# Designing a minibinder against a YpoC-like protein

## The starting design

The target is a YpoC-like domain-containing protein from Bacillus benzoevorans, possibly a single domain of it.

Target sequence: MMKEQRITFFLDEWEKVKDELHGRFSKREQNDVPELMKKGIALFYEMIFWCNKGSVEFSREELEQLDLKPINAVERLSFITSRPSNYHSYVQLTELFIELEKIFSKEQIMKKASKP

The starting design is a helical minibinder of 93 residues: MSEVLKVARKMMRKSKEELKKEKNEEKRMSIEDAISDLAKKEKQLEEKLKNGEGSDDELLIKFVIEYAIGYGHVMEDFFAEAFDLIAEIAKKQ

This is the structural model for those sequences.
């Protein structure tokens, strides 16, 4: 219950950042893109740690240890972080959010099905 | 010429060919990113080879994995060929 409401908050905040990034890339405007990407990346880290540990505190070193994460998440985030101005980094980050939301939803369904 | 540089330059050539025929503006932006990124990476790979910072095989494996994870959806045909080359290197072990 509380975890689902927090996940909705992360996804709502990401939607705002995503729409802003989309507008910048559509106009070929780069000025705010690295800052917006950093915000989106931080939101993803907070969300994935919340999904796994119930805490928004995170470190990049701990990411590898998490059970609930998109395939190749460590490598994909490394790619995105090193290329914060690239349109393709925005595409990859968008996919990471979608995949994580699906993983979390599947986990919640599996927990409900296994309750005595 | 080292194998990693041959592969990087082939990827650059394929990316430019794909850009010419791609009509979707969002996919074009991703291909343009790959082209710009590859230009920087070629310089980095040349420097590492000159400095002895990794073997040709090590640099090739890292390059292909990094770019397949990052750009694989954009250039699927290229990465199928590139992974075949990595498999041949692994067989030599």
């Amino acid at each position: 219950m509380m975890k689902e409401q927090r996940i909705t908050f992360f996804l709502d905040e990401w939607e705002k950042v995503k729409d802003e990034l989309h507008g910048r890339f559509s106009k070929r405007e780069q000025n705010d893109v690295p800052e917006l990407m950093k915000k989106g990346i931080a939101l993803f880290y907070e969300m994935i740690f919340w999904c796994n540990k119930g805490s928004v505190e995170f470190s990049r070193e701990e990411l590898e240890q998490l059970d609930l994460k998109p395939i190749n998440a460590v490598e994909r985030l490394s790619f995105i972080t090193s290329r914060p101005s690239n349109y393709h980094s925005y595409v990859q980050l968008t996919e990471l959010f979608i995949e994580l939301e699906k993983i979390f939803s599947k986990e919640q369904i599996m927990k409900k099905a296994s309750k005595p | 010429m080292s194998e990693v540089l041959k592969v990087a330059r082939k990827m650059m050539r394929k990316s430019k060919e794909e850009l010419k025929k791609e009509k979707n503006e969002e996919k074009r932006m991703s291909i343009e990113d790959a082209i710009s990124d590859l230009a920087k990476k070629e310089k980095q790979l040349e420097e590492k080879l000159k400095n002895g910072e990794g073997s040709d095989d090590e640099l090739l494996i890292k390059f292909v994995i990094e770019y397949a994870i990052g750009y694989g959806h954009v250039m699927e045909d290229f990465f199928a060929e590139a992974f075949d080359l990595i498999a041949e290197i692994a067989k030599k072990q």

Every structure and outcome here comes from computational prediction, not from experiment.

The binder docks through helices 2 and 3. On helix 2, E25 and E32 form salt bridges with target R28, while E26 and M29 rest against target Y87, with M29 also reaching target F25. Binder S30 hydrogen-bonds to target H88, and D33 to the backbone of target Y87 and H88. Binder D37 and E66 both pair with target R83. At the end of helix 3, I69 and Y71 lie against the target around R76 and F79, and the backbone of I69 and G70 hydrogen-bonds to target Q92.

Each mutant is built on, and compared with, the best design so far, called the working design. All changes are to the binder.

## Outlying positions on helices 3 and 4

The first mutant combines K62A and I86A, and predicted affinity increases. Neither position contacts the target steadily before or after, although binder V74 now packs against target H88. The alanines may act indirectly, through the way the helices settle. Both enter the working design.

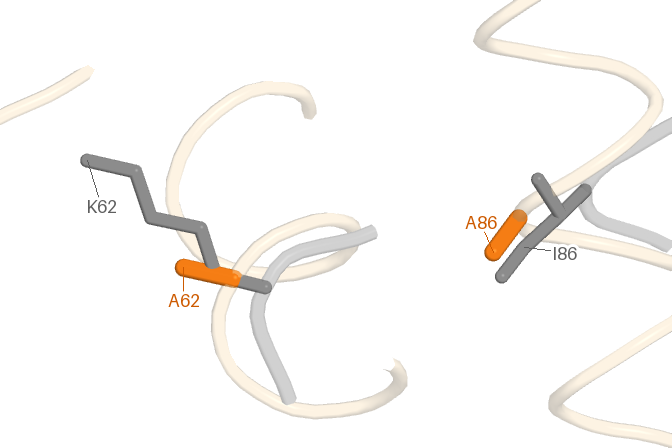
K62A and I86A, with old side chains gray and new ones orange; target residues, blue in these close-ups, are too distant to appear. Throughout, dashed lines are the polar contacts of just the one model drawn; only those that persist from model to model count as bonds in the text.

## Helix 2 and its neighbors

With E32Q and D37E, computed binding goes down sharply, and the binder has no reliable placement. Glutamine removes the charge that paired with target R28. Glutamate keeps the charge facing target R83 but carries it farther out, which may spoil that salt bridge.

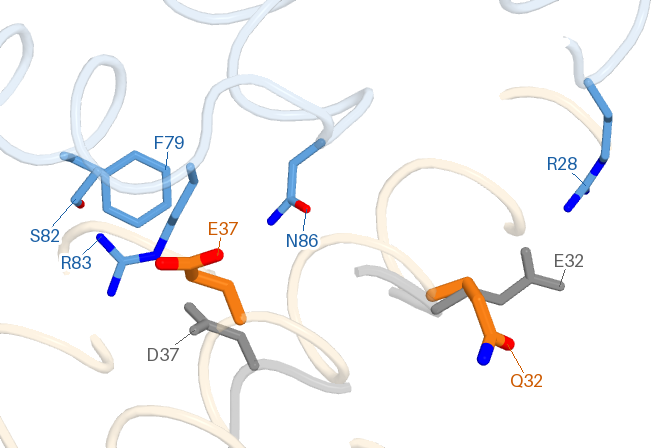
E32Q and D37E overlaid on the earlier pose, near target R28, F79 and R83.

E26R with D37F is expected to hurt badly. No convincing complex forms. Phenylalanine cannot replace the salt bridge to target R83, and arginine reverses the charge of a residue that lay against target Y87.

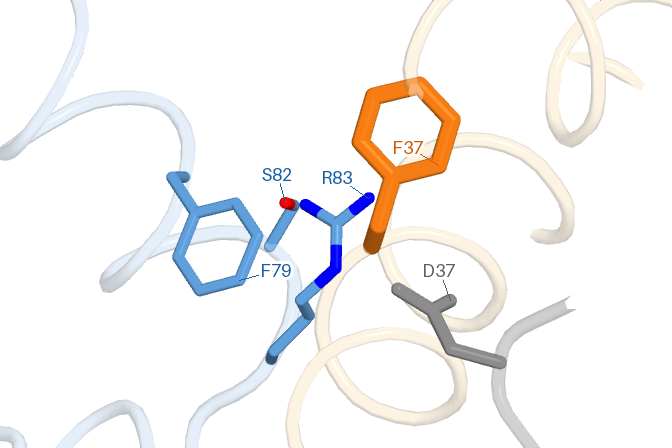
D37F overlaid on the earlier pose, beside target F79, S82 and R83.

Predicted affinity decreases steeply for M29F and D37Y, again without a defined binding mode. A rigid ring may fit poorly where flexible methionine met target F25 and Y87. Since every replacement of D37 accompanies a large loss, target R83 may need a short acid here, though none of these mutants tests that alone.

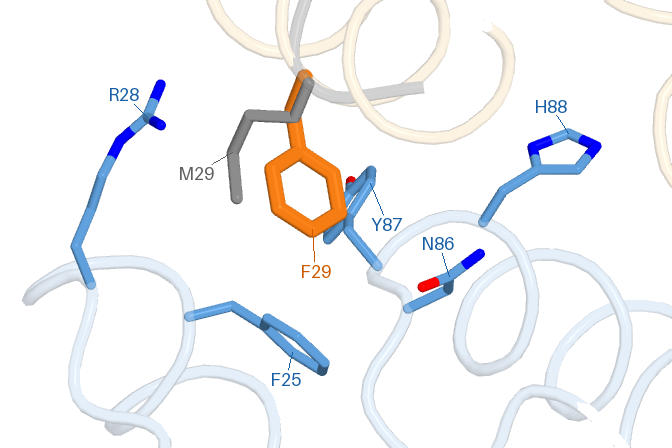
M29F overlaid on the earlier pose, near target F25, R28 and Y87.

The pair D33L and Y67L sends computed binding far down and leaves the docking uncertain. Binder Y67 only grazed target R83, whereas D33 hydrogen-bonded to the backbone of target Y87 and H88. Leucine cannot make those bonds, so D33L is the likelier cause.

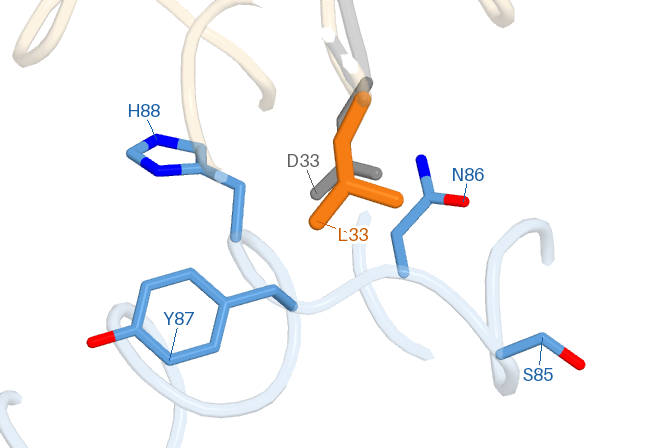
D33L overlaid on the earlier pose, beside target N86, Y87 and H88.

Changing E26S and M29E together is expected to hurt greatly, and no clear pose emerges. Both original residues packed against target Y87. Serine probably falls short of the ring, while glutamate brings charge to the aromatic surface that methionine covered.

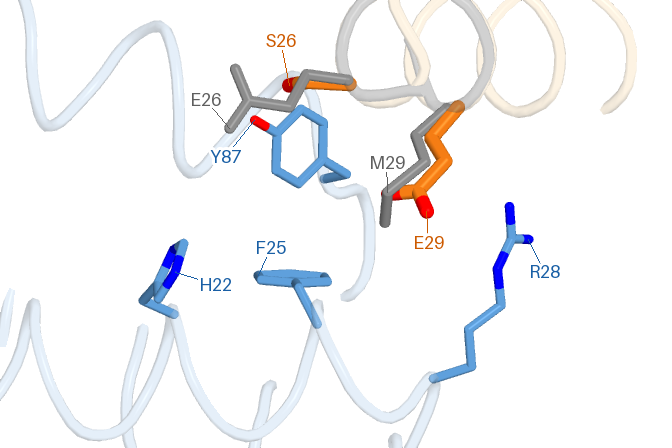
E26S and M29E overlaid on the earlier pose, near target H22, F25, R28 and Y87.

For E26I with E32D, predicted affinity decreases markedly and the binder's position is unresolved. Aspartate may be too short to reach target R28, and branched isoleucine may lie against target Y87 less well than glutamate does. The working design still carries only K62A and I86A.

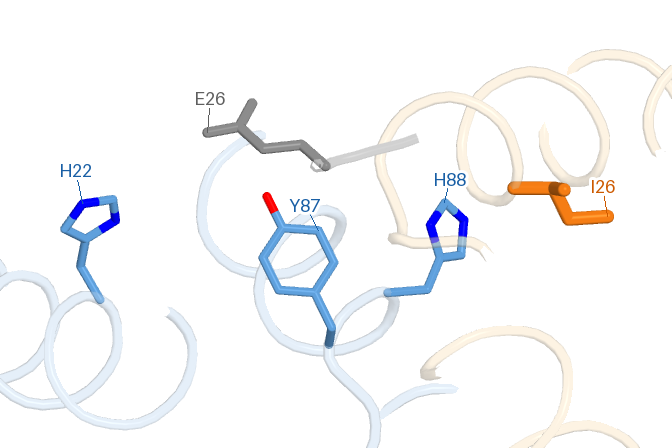
E26I overlaid on the earlier pose, near target H22, Y87 and H88.

## Helix 3, the following loop and the target surface around H88

H73D together with K92A is expected to help. Binder H73 hydrogen-bonded to target E95; the aspartate bonds to target H88 instead, despite sitting near the like charge of E95. Binder position 92 has no steady contact in either form. The new bond may outweigh the repulsion, but the alanine could also contribute. Both changes are kept.

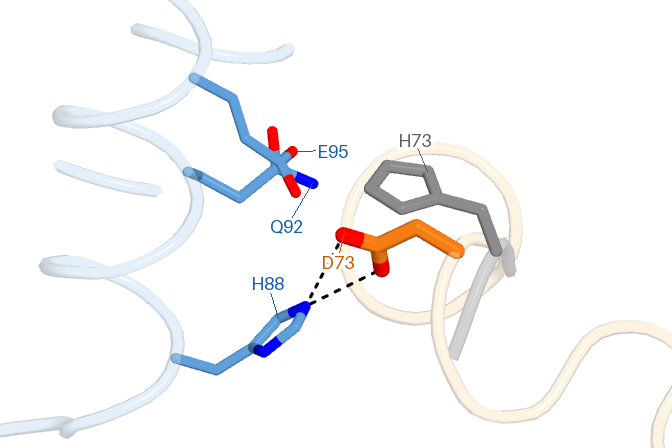
H73D beside target H88, Q92 and E95.

Computed binding goes down heavily with S30E and E66D, and the complex cannot be placed with confidence. Glutamate is much larger than the serine that bonded to target H88, and shortening E66 may pull its charge away from target R83.

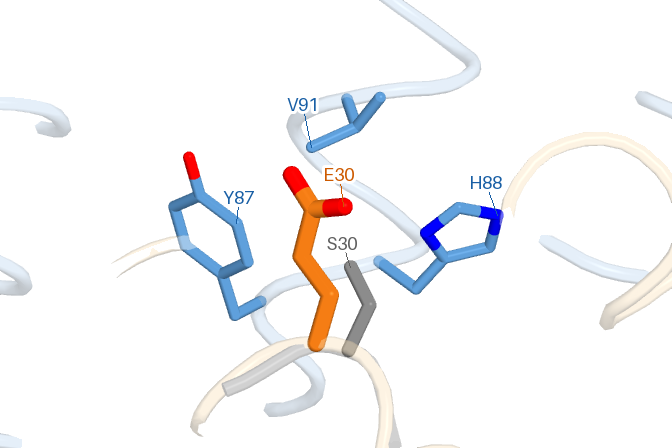
S30E overlaid on the earlier pose, near target Y87, H88 and V91.

When I65K is paired with Y67F, predicted affinity increases. Position 65 stays out of steady contact, position 67 gives up its faint touch on target R83, and binder M29 stops packing on target F25. These contacts do not explain the gain. The working design takes both changes.

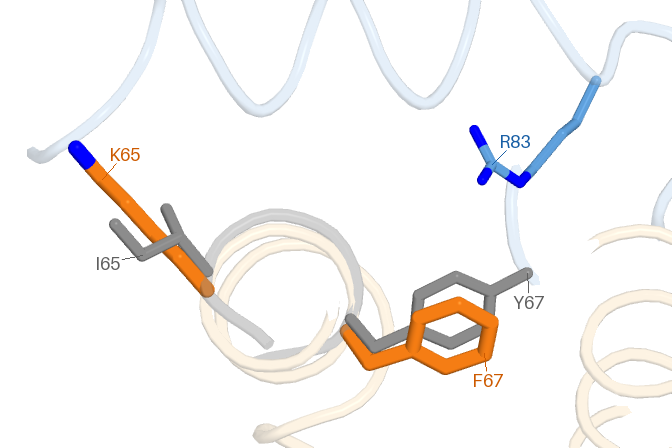
I65K and Y67F, with target R83 nearby.

A mutant carrying S30E and V74I is expected to hurt substantially. The glutamate keeps a hydrogen bond to target H88 and also presses on Y87 and V91, while isoleucine packs on H88 as valine did. However, binder Y71 loses its bond to target N86, and D73 its bond to H88. The added bulk appears to displace neighboring polar contacts.

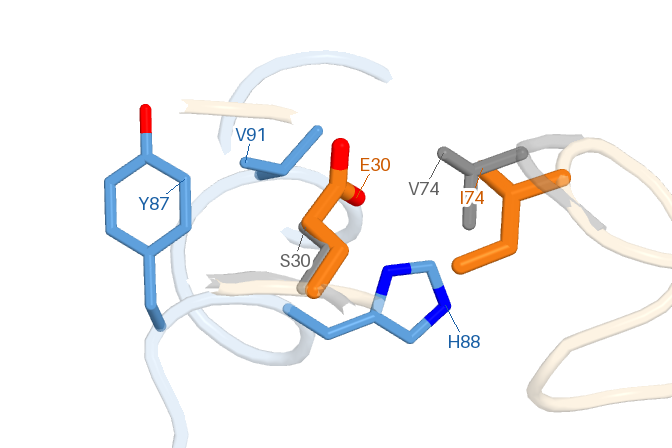
S30E and V74I around target Y87, H88 and V91.

E25S with D73W drives computed binding sharply down. Serine gives up the salt bridge to target R28. Tryptophan bonds to and packs on target H88, but binder V74 loses that residue and I69 loses target R76. Both the missing charge and a crowded loop are plausible causes.

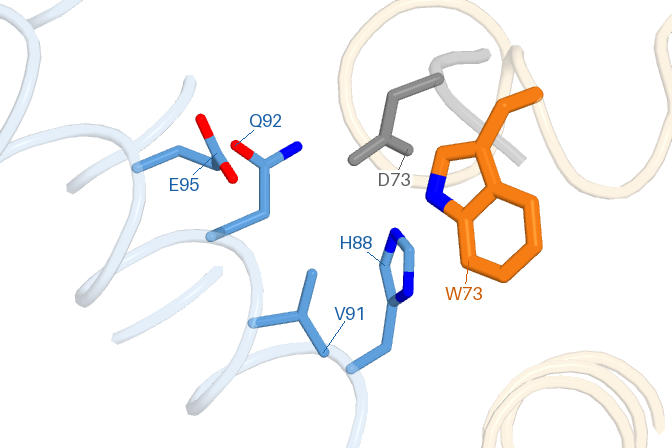
D73W near target H88, V91, Q92 and E95.

Predicted affinity decreases greatly with S30Y and E32S. Tyrosine spreads over target Y87, H88 and V91 but lacks serine's hydrogen bond, and position 32 loses its salt bridge to target R28. Binder E26 gains a bond to Y87, while M29 and V74 lose their packing on R28 and H88, respectively. The new contacts evidently do not compensate.

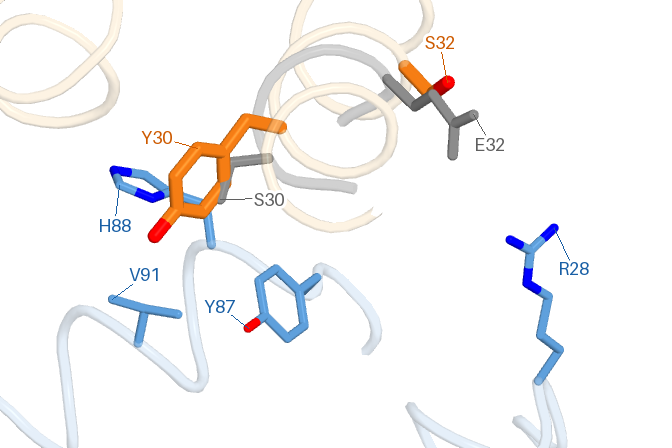
S30Y and E32S with target R28, Y87, H88 and V91.

Combining S30Q and V74L also takes computed binding far down. Glutamine bonds to target H88 and reaches Y87 and V91, but leucine hardly meets H88, and binder D73 loses its bond there. Every larger residue tried at position 30 accompanies a large loss, suggesting that space is tight whatever the charge.

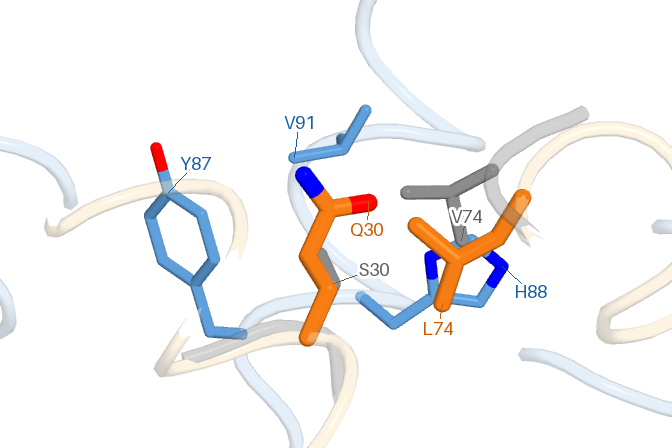
S30Q and V74L beside target Y87, H88 and V91.

E32N with V74F is expected to hurt, though less severely. Phenylalanine maintains the packing on target H88. Neutral asparagine drops the salt bridge to target R28, and binder M29 slips off that arginine too, making position 32 the more apparent cause.

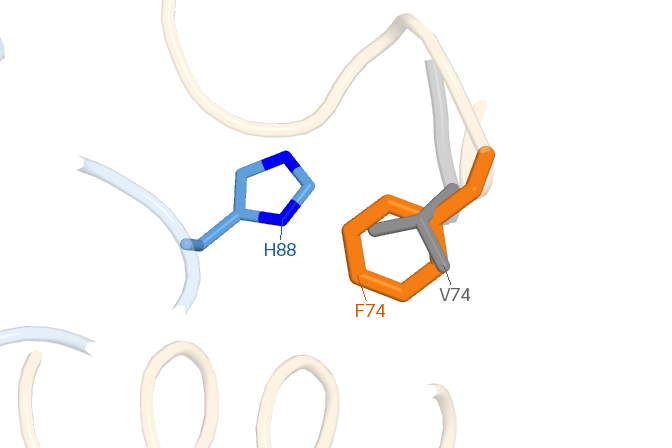
V74F next to target H88.

## Outlying positions on helices 1 and 2

K14E and Q44E leave predicted affinity about the same. Neither site contacts the target steadily with either side chain. Binder D73 no longer sits close to target E95, but this brings no clear benefit, and the changes are not kept.

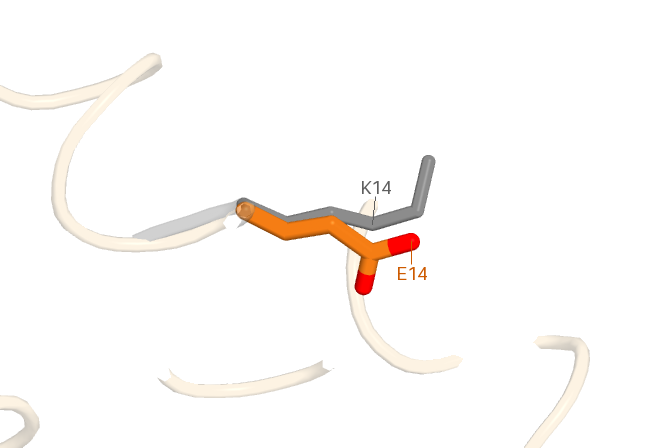
K14E, with no target residue near enough to be drawn.

## The final design and its interface

The best design carries K62A, I65K, Y67F, H73D, I86A and K92A. Its interface is confidently modelled, and its predicted affinity is far higher than that of the starting design.

Final sequence: MSEVLKVARKMMRKSKEELKKEKNEEKRMSIEDAISDLAKKEKQLEEKLKNGEGSDDELLIAFVKEFAIGYGDVMEDFFAEAFDLAAEIAKAQ

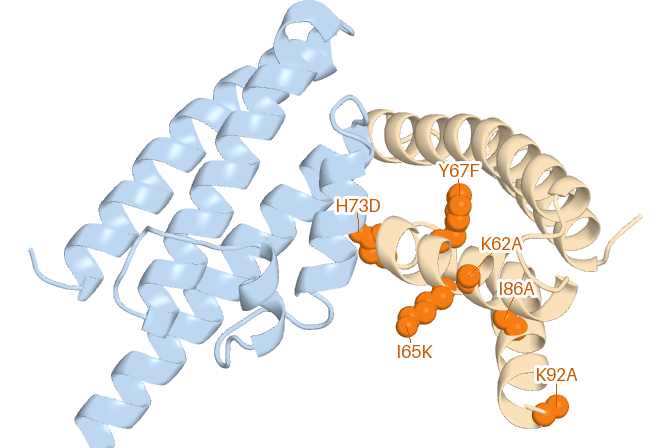
The final complex, with the target pale blue, the binder pale orange and side chains that differ from the start as orange spheres.

The predictions favor acidic binder residues facing the target's arginines: glutamates at 25 and 32 for R28, and D37 with E66 for R83. They favor E26 and M29 against target Y87, and D33 bonded to the backbone of target Y87 and H88. Around target H88, compact side chains fare best, namely S30, D73 and V74. Binder I69 and Y71 supply packing near target R76 and F79, while the backbone of I69 and G70 bonds to target Q92.

The changes to avoid are those that neutralize or resize the salt-bridging acids, replace D33 with a nonpolar residue, or add bulk around target H88. Most retained changes lie outside steady contact, so positions behind the interface are also worth varying. Because every mutant pairs two changes, these preferences for individual positions remain inferences.